# Mutants of an antibody Fv against acyl-ACP--UDP-N-acetylglucosamine O-acyltransferase

The target is acyl-ACP--UDP-N-acetylglucosamine O-acyltransferase from Bacillota.

Target sequence: MKEYEVVHEIFNQCSGNQMRDVFIEETEIADLEAYVTSRHQDKDFTFEREDLADGTVIYHVNTSGILQRYTFTEL

Starting Fv, numbered sequentially along each chain: VH: QVQLVQSGAEVKKPGASVKVSCKGSGYTFTNYFMHWVRQAPGQRLEWIGEIFVKKRYAKYNQKFKGRVTLTVDISASTAYMELSSLRSEDTAVYYCARYVKIIDLDIWGQGTLVTVSS VL: DVVMTQSPLSLPVTPGEPASISCRSSQSLVILGVDNFLNWYLQKPGQSPQLLIYGISNRDSGVPDRFSGSGSGTDFTLKISRVEAEDVGVYYCMQSAYYPFTFGQGTKVEIK

All structures and binding outcomes here are computed, and none comes from an experiment.

## VH N31G with VL F37H/Y98N

Computed binding goes down with VH N31G and VL F37H/Y98N. In the starting design, VH Asn31 touches target Met19, VL Phe37 rests on target Leu67, and VL Tyr98 hydrogen-bonds to target Glu48 and lies against Glu50. The mutant cannot be placed reliably on the target, so the responsible mutation is unclear. The starting design remains the current lead.

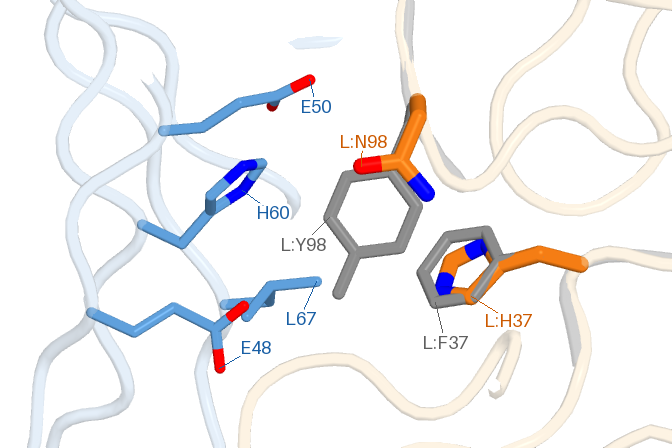
VL F37H/Y98N laid onto the earlier pose, with old side chains gray, new ones orange, and target Glu48, Glu50, His60 and Leu67 blue. The close-ups each come from a single predicted structure, whose polar contacts are dashed; the text follows the consensus of the predictions, so the two can differ.

## VH F33I

VH F33I is predicted to bind more tightly and becomes the current lead. Phenylalanine contacts target Arg20 and Val22, whereas isoleucine meets target Met19. The smaller side chain may let its neighbours settle differently: VH Phe52 shifts from target Met19 to Arg20, VH Tyr57 gains a hydrogen bond to target Glu5, and VH Lys59 forms a salt bridge with target Glu9.

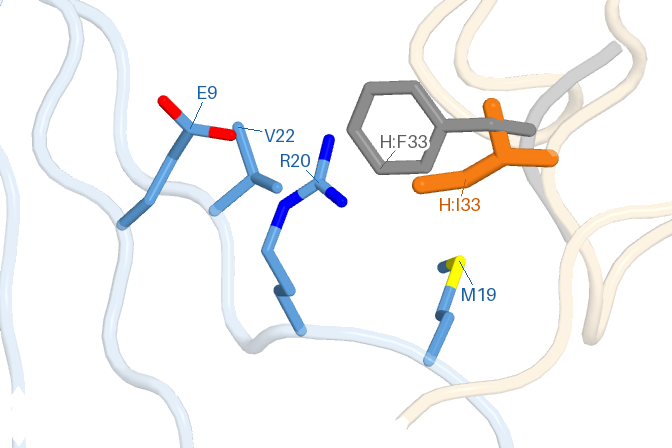
VH F33I with target Glu9, Met19, Arg20 and Val22.

## VL F37L

The modelled interface deteriorates with VL F37L, which is dropped. Leucine keeps no steady contact, suggesting that it is too short to reach target Leu67 as the phenyl ring does. VH Lys101 also loses a hydrogen bond to target Asn12.

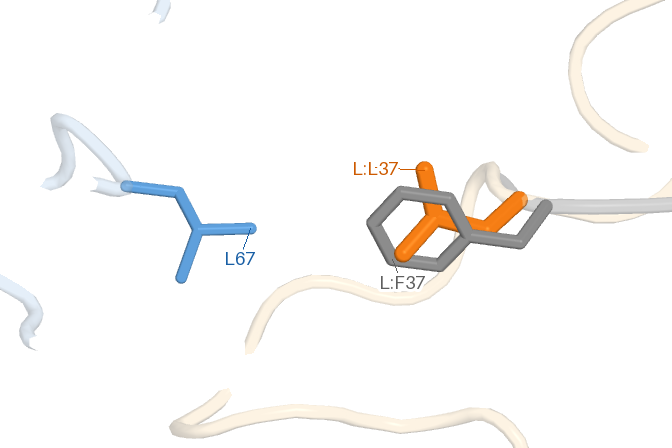
VL F37L beside target Leu67.

## VH V100R with VL L32W/F37Y

The mutant combining VH V100R and VL L32W/F37Y is expected to be a far weaker binder. In the current lead, VH Val100 grazes target Gln18, VL Phe37 meets target Leu67, and VL Leu32 nestles among target Thr46 to Glu48, His60 to Asn62, and Leu67. Tryptophan may overfill that site, but with three mutations and no dependable pose, the cause stays open.

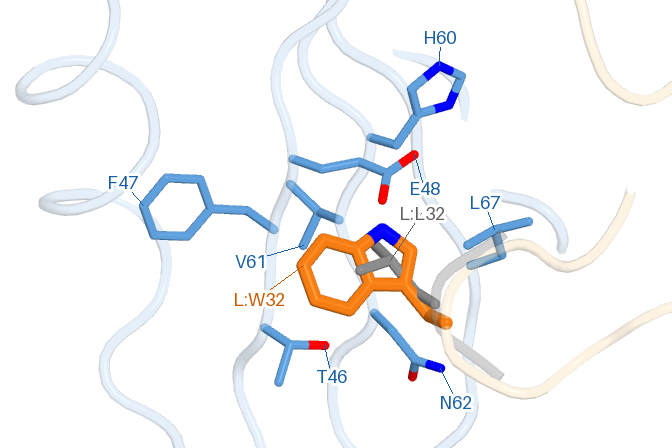
VL L32W laid onto the earlier pose among target Phe47, His60, Asn62 and Leu67.

## VH I102E

VH I102E leaves computed binding essentially unchanged and is not kept. Glutamate turns a faint contact with target Gln13 into a hydrogen bond, whose benefit may be offset by the cost of stripping water from a charged group.

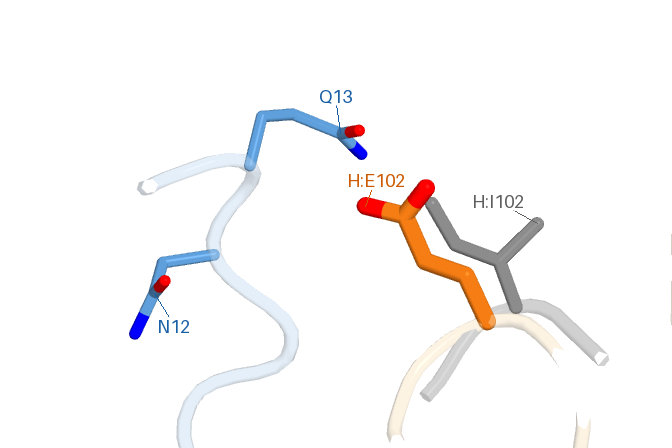
VH I102E near target Asn12 and Gln13.

## VL Y98H

The calculation favors VL Y98H, which joins the current lead. Both rings lie against target Glu50, but histidine also hydrogen-bonds to it. The shorter side chain plausibly puts a donor in a better place for this acidic residue.

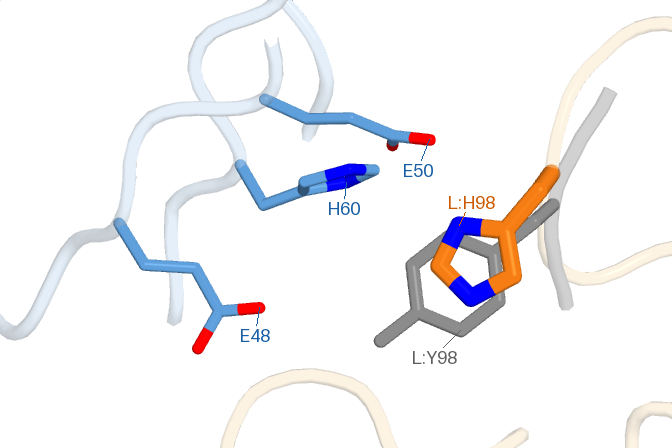
VL Y98H with target Glu48, Glu50 and His60.

## VH K59Y/V100N with VL L32K

Computed binding goes down sharply with VH K59Y/V100N and VL L32K. No reliable pose emerges, so only the old contacts offer clues. Tyrosine cannot reproduce the salt bridge from VH Lys59 to target Glu9, and lysine brings charge to the closely packed site of VL Leu32. Either could be costly, and an effect of replacing VH Val100, which skims target Gln18, is not excluded.

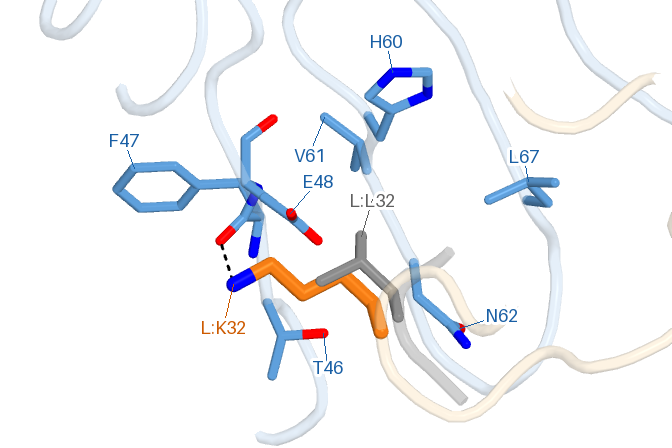
VL L32K among target Phe47, Glu48, His60, Asn62 and Leu67.

## VH F52E

VH F52E is predicted to bind more weakly. Glutamate still touches target Val22 but trades Arg20 for Met19, forming no salt bridge. VH Tyr57 loses its hydrogen bond to target Glu5, although VH Lys55 gains one to the target Val22 backbone. This partly nonpolar patch seems to suit a ring better than a carboxylate.

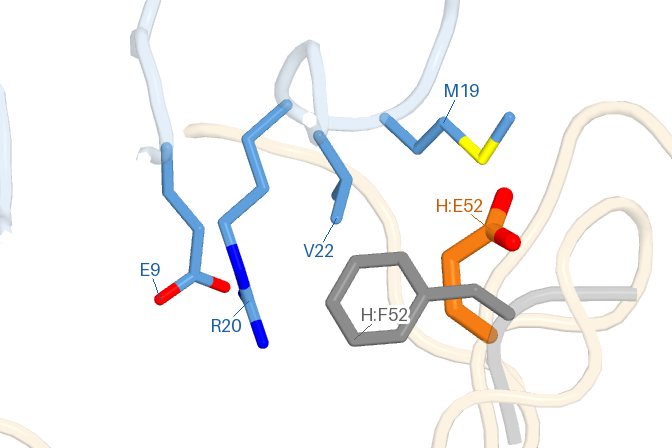
VH F52E with target Glu9, Met19, Arg20 and Val22.

## VH K101E/I103P with VL Y99E

With VH K101E/I103P and VL Y99E, the modelled interface improves, and all three mutations are carried forward. VH Lys101 hydrogen-bonds to the target loop at Asn12, Cys14 and Asn17. Glutamate instead touches target Phe11 and engages Arg20 through a backbone hydrogen bond and a salt bridge, while VH Glu50 loses its own bridge to that arginine.

VH position 103 has no steady contact before or after, and VL Glu99 gives up the tyrosine's hydrogen bond to target Arg69. The contacts suggest a gain around target Arg20, but no mutation is tested alone.

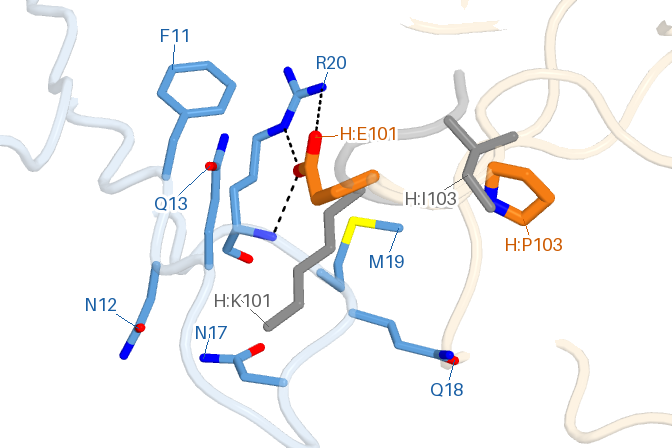
VH K101E/I103P with target Phe11, Asn12, Asn17, Gln18 and Arg20.

## VH Y99R

VH Y99R is disfavored by the calculation. It removes a hydrogen bond to target Arg20 and places a positive charge beside that residue, probably causing repulsion.

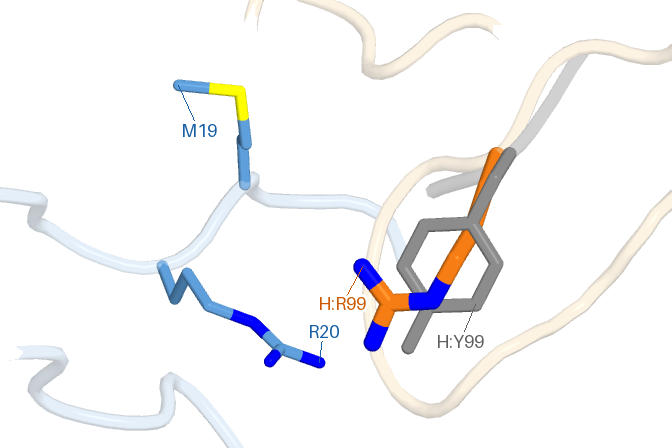
VH Y99R near target Met19 and Arg20.

## VH Y32G/E101D/I102G

VH Y32G/E101D/I102G is predicted to bind far more weakly. VH Asp101, one methylene shorter than glutamate, keeps the backbone hydrogen bond with target Gln18 but no longer reaches Phe11 or Arg20. VH Tyr99 also loses its bond to target Arg20, although VH Glu50 regains its bridge. VH Tyr32 and Ile102 only brush the target, yet glycines there may loosen the loops, so the loss cannot be assigned to aspartate alone.

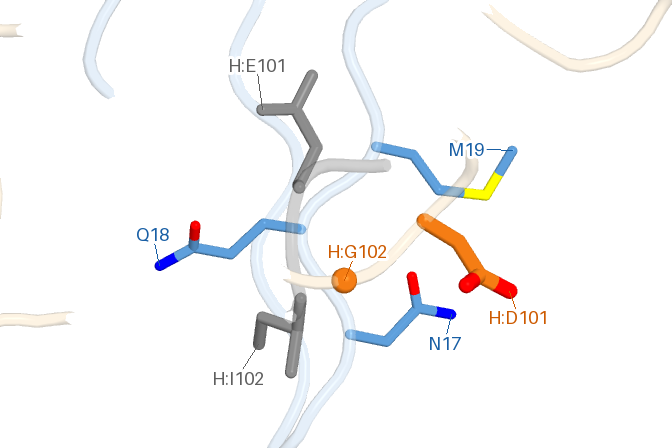
VH E101D/I102G near target Asn17, Gln18 and Met19, with the old binder laid onto the new pose.

## VH Y99E

VH Y99E is expected to be a weaker binder. A salt bridge replaces the hydrogen bond to target Arg20, but VH Glu101 loses contact with target Phe11, and VH Lys65 loses its bridge to target Asp54. VH Glu50 also pairs with target Arg20 while approaching Glu9, which may crowd negative charges. Since both charged replacements fare worse, neutral tyrosine appears the better fit.

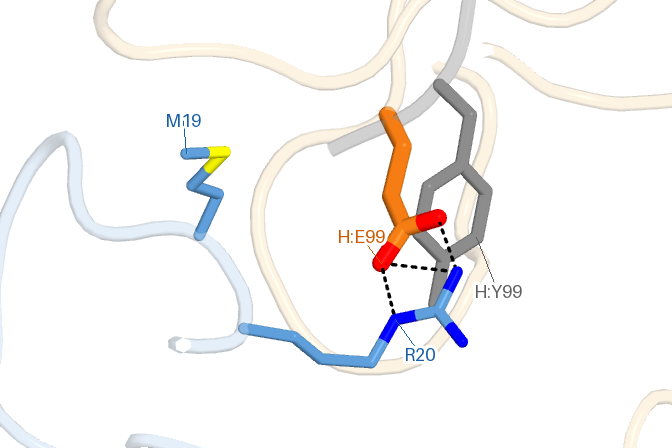
VH Y99E near target Met19 and Arg20.

## VH Y57T

Computed binding holds roughly level with VH Y57T, and the current lead stands. Threonine retains contact with target Ile24 but loses Val7 and the hydrogen bond to Glu5. A new hydrogen bond from VH Lys59 to target Thr71 may compensate.

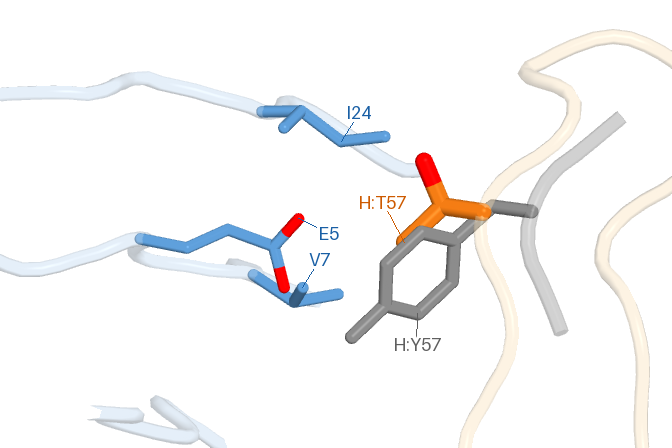
VH Y57T with target Glu5, Val7 and Ile24.

## VH I33D/E101L with VL E99W

The calculation neither favors nor disfavors VH I33D/E101L with VL E99W, so the mutant is set aside. VH Leu101 preserves the glutamate's packing on the target loop without its salt bridge. VH Asp33 gives up target Met19 and, along with VH Glu50, pairs with target Arg20, perhaps replacing the lost charge. VL Trp99, like the glutamate before it, makes only glancing contacts.

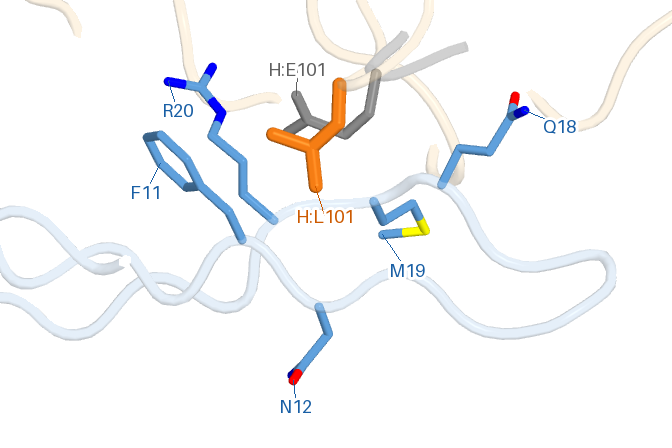
VH E101L with target Phe11, Gln18, Met19 and Arg20.

## VH I102N/P103I with VL E99Y

Computed binding goes up with VH I102N/P103I and VL E99Y, making this mutant the current lead. VH Asn102 hydrogen-bonds to the target Asn12 backbone, where isoleucine only grazes Gln18. The restored VL Tyr99 lies against target Ile58 and Arg69 and hydrogen-bonds to the latter, while the restored VH Ile103 skims target Asn17. Both hydrogen bonds may contribute, but their effects are not separated.

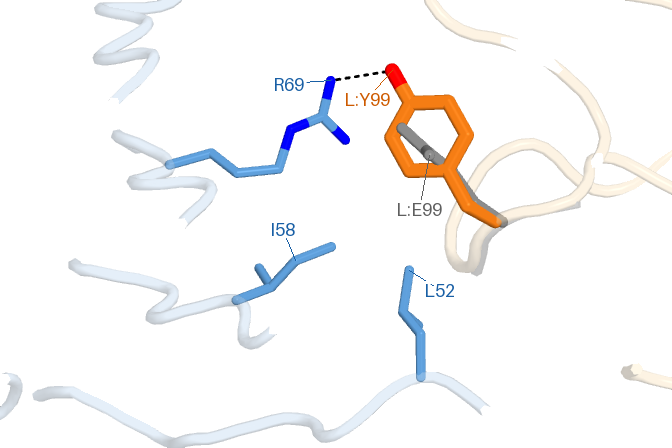
VL E99Y with target Leu52, Ile58 and Arg69.

## VH F33I/K101E/I102N with VL Y98H

The best design overall carries these four net mutations and is predicted to bind far more tightly than the starting Fv, with a confidently modelled interface.

Final Fv: VH: QVQLVQSGAEVKKPGASVKVSCKGSGYTFTNYIMHWVRQAPGQRLEWIGEIFVKKRYAKYNQKFKGRVTLTVDISASTAYMELSSLRSEDTAVYYCARYVENIDLDIWGQGTLVTVSS VL: DVVMTQSPLSLPVTPGEPASISCRSSQSLVILGVDNFLNWYLQKPGQSPQLLIYGISNRDSGVPDRFSGSGSGTDFTLKISRVEAEDVGVYYCMQSAHYPFTFGQGTKVEIK

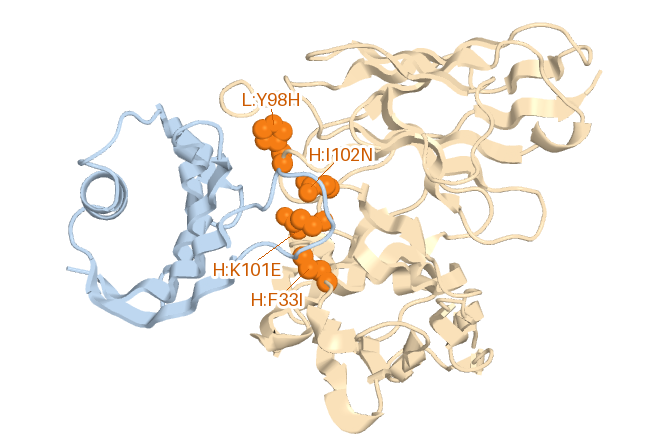
The whole final complex, with the target pale blue, the binder pale orange and side chains that differ from the start as orange spheres.

At the target loop spanning Phe11 to Arg20, the predictions favor packing combined with an acidic partner for Arg20. VH Glu101 supplies both, although leucine there appears tolerated when other acids take over. Around it, they favor isoleucine over phenylalanine at VH 33, a nonpolar ring at VH 52 and neutral tyrosine at VH 99. Asparagine at VH 102 is supported only in combination.

Along the target strands, the predictions favor VL Leu32 in its snug site, VL Phe37 against target Leu67 and VL His98 bonded to target Glu50. VL Tyr99 at target Arg69 and VH Lys59 at target Glu9 belong to the best design but are not tested singly, while VH 57 accepts tyrosine or threonine.

The predictions disfavor either charge at VH 99, glutamate at VH 52 and leucine at VL 37. The largest losses come from combined mutants, which suggest avoiding bulk or charge at VL 32, polar replacements at VH 100, and a shortened VH 101 alongside new glycines. An added salt bridge or hydrogen bond does not by itself ensure better computed binding.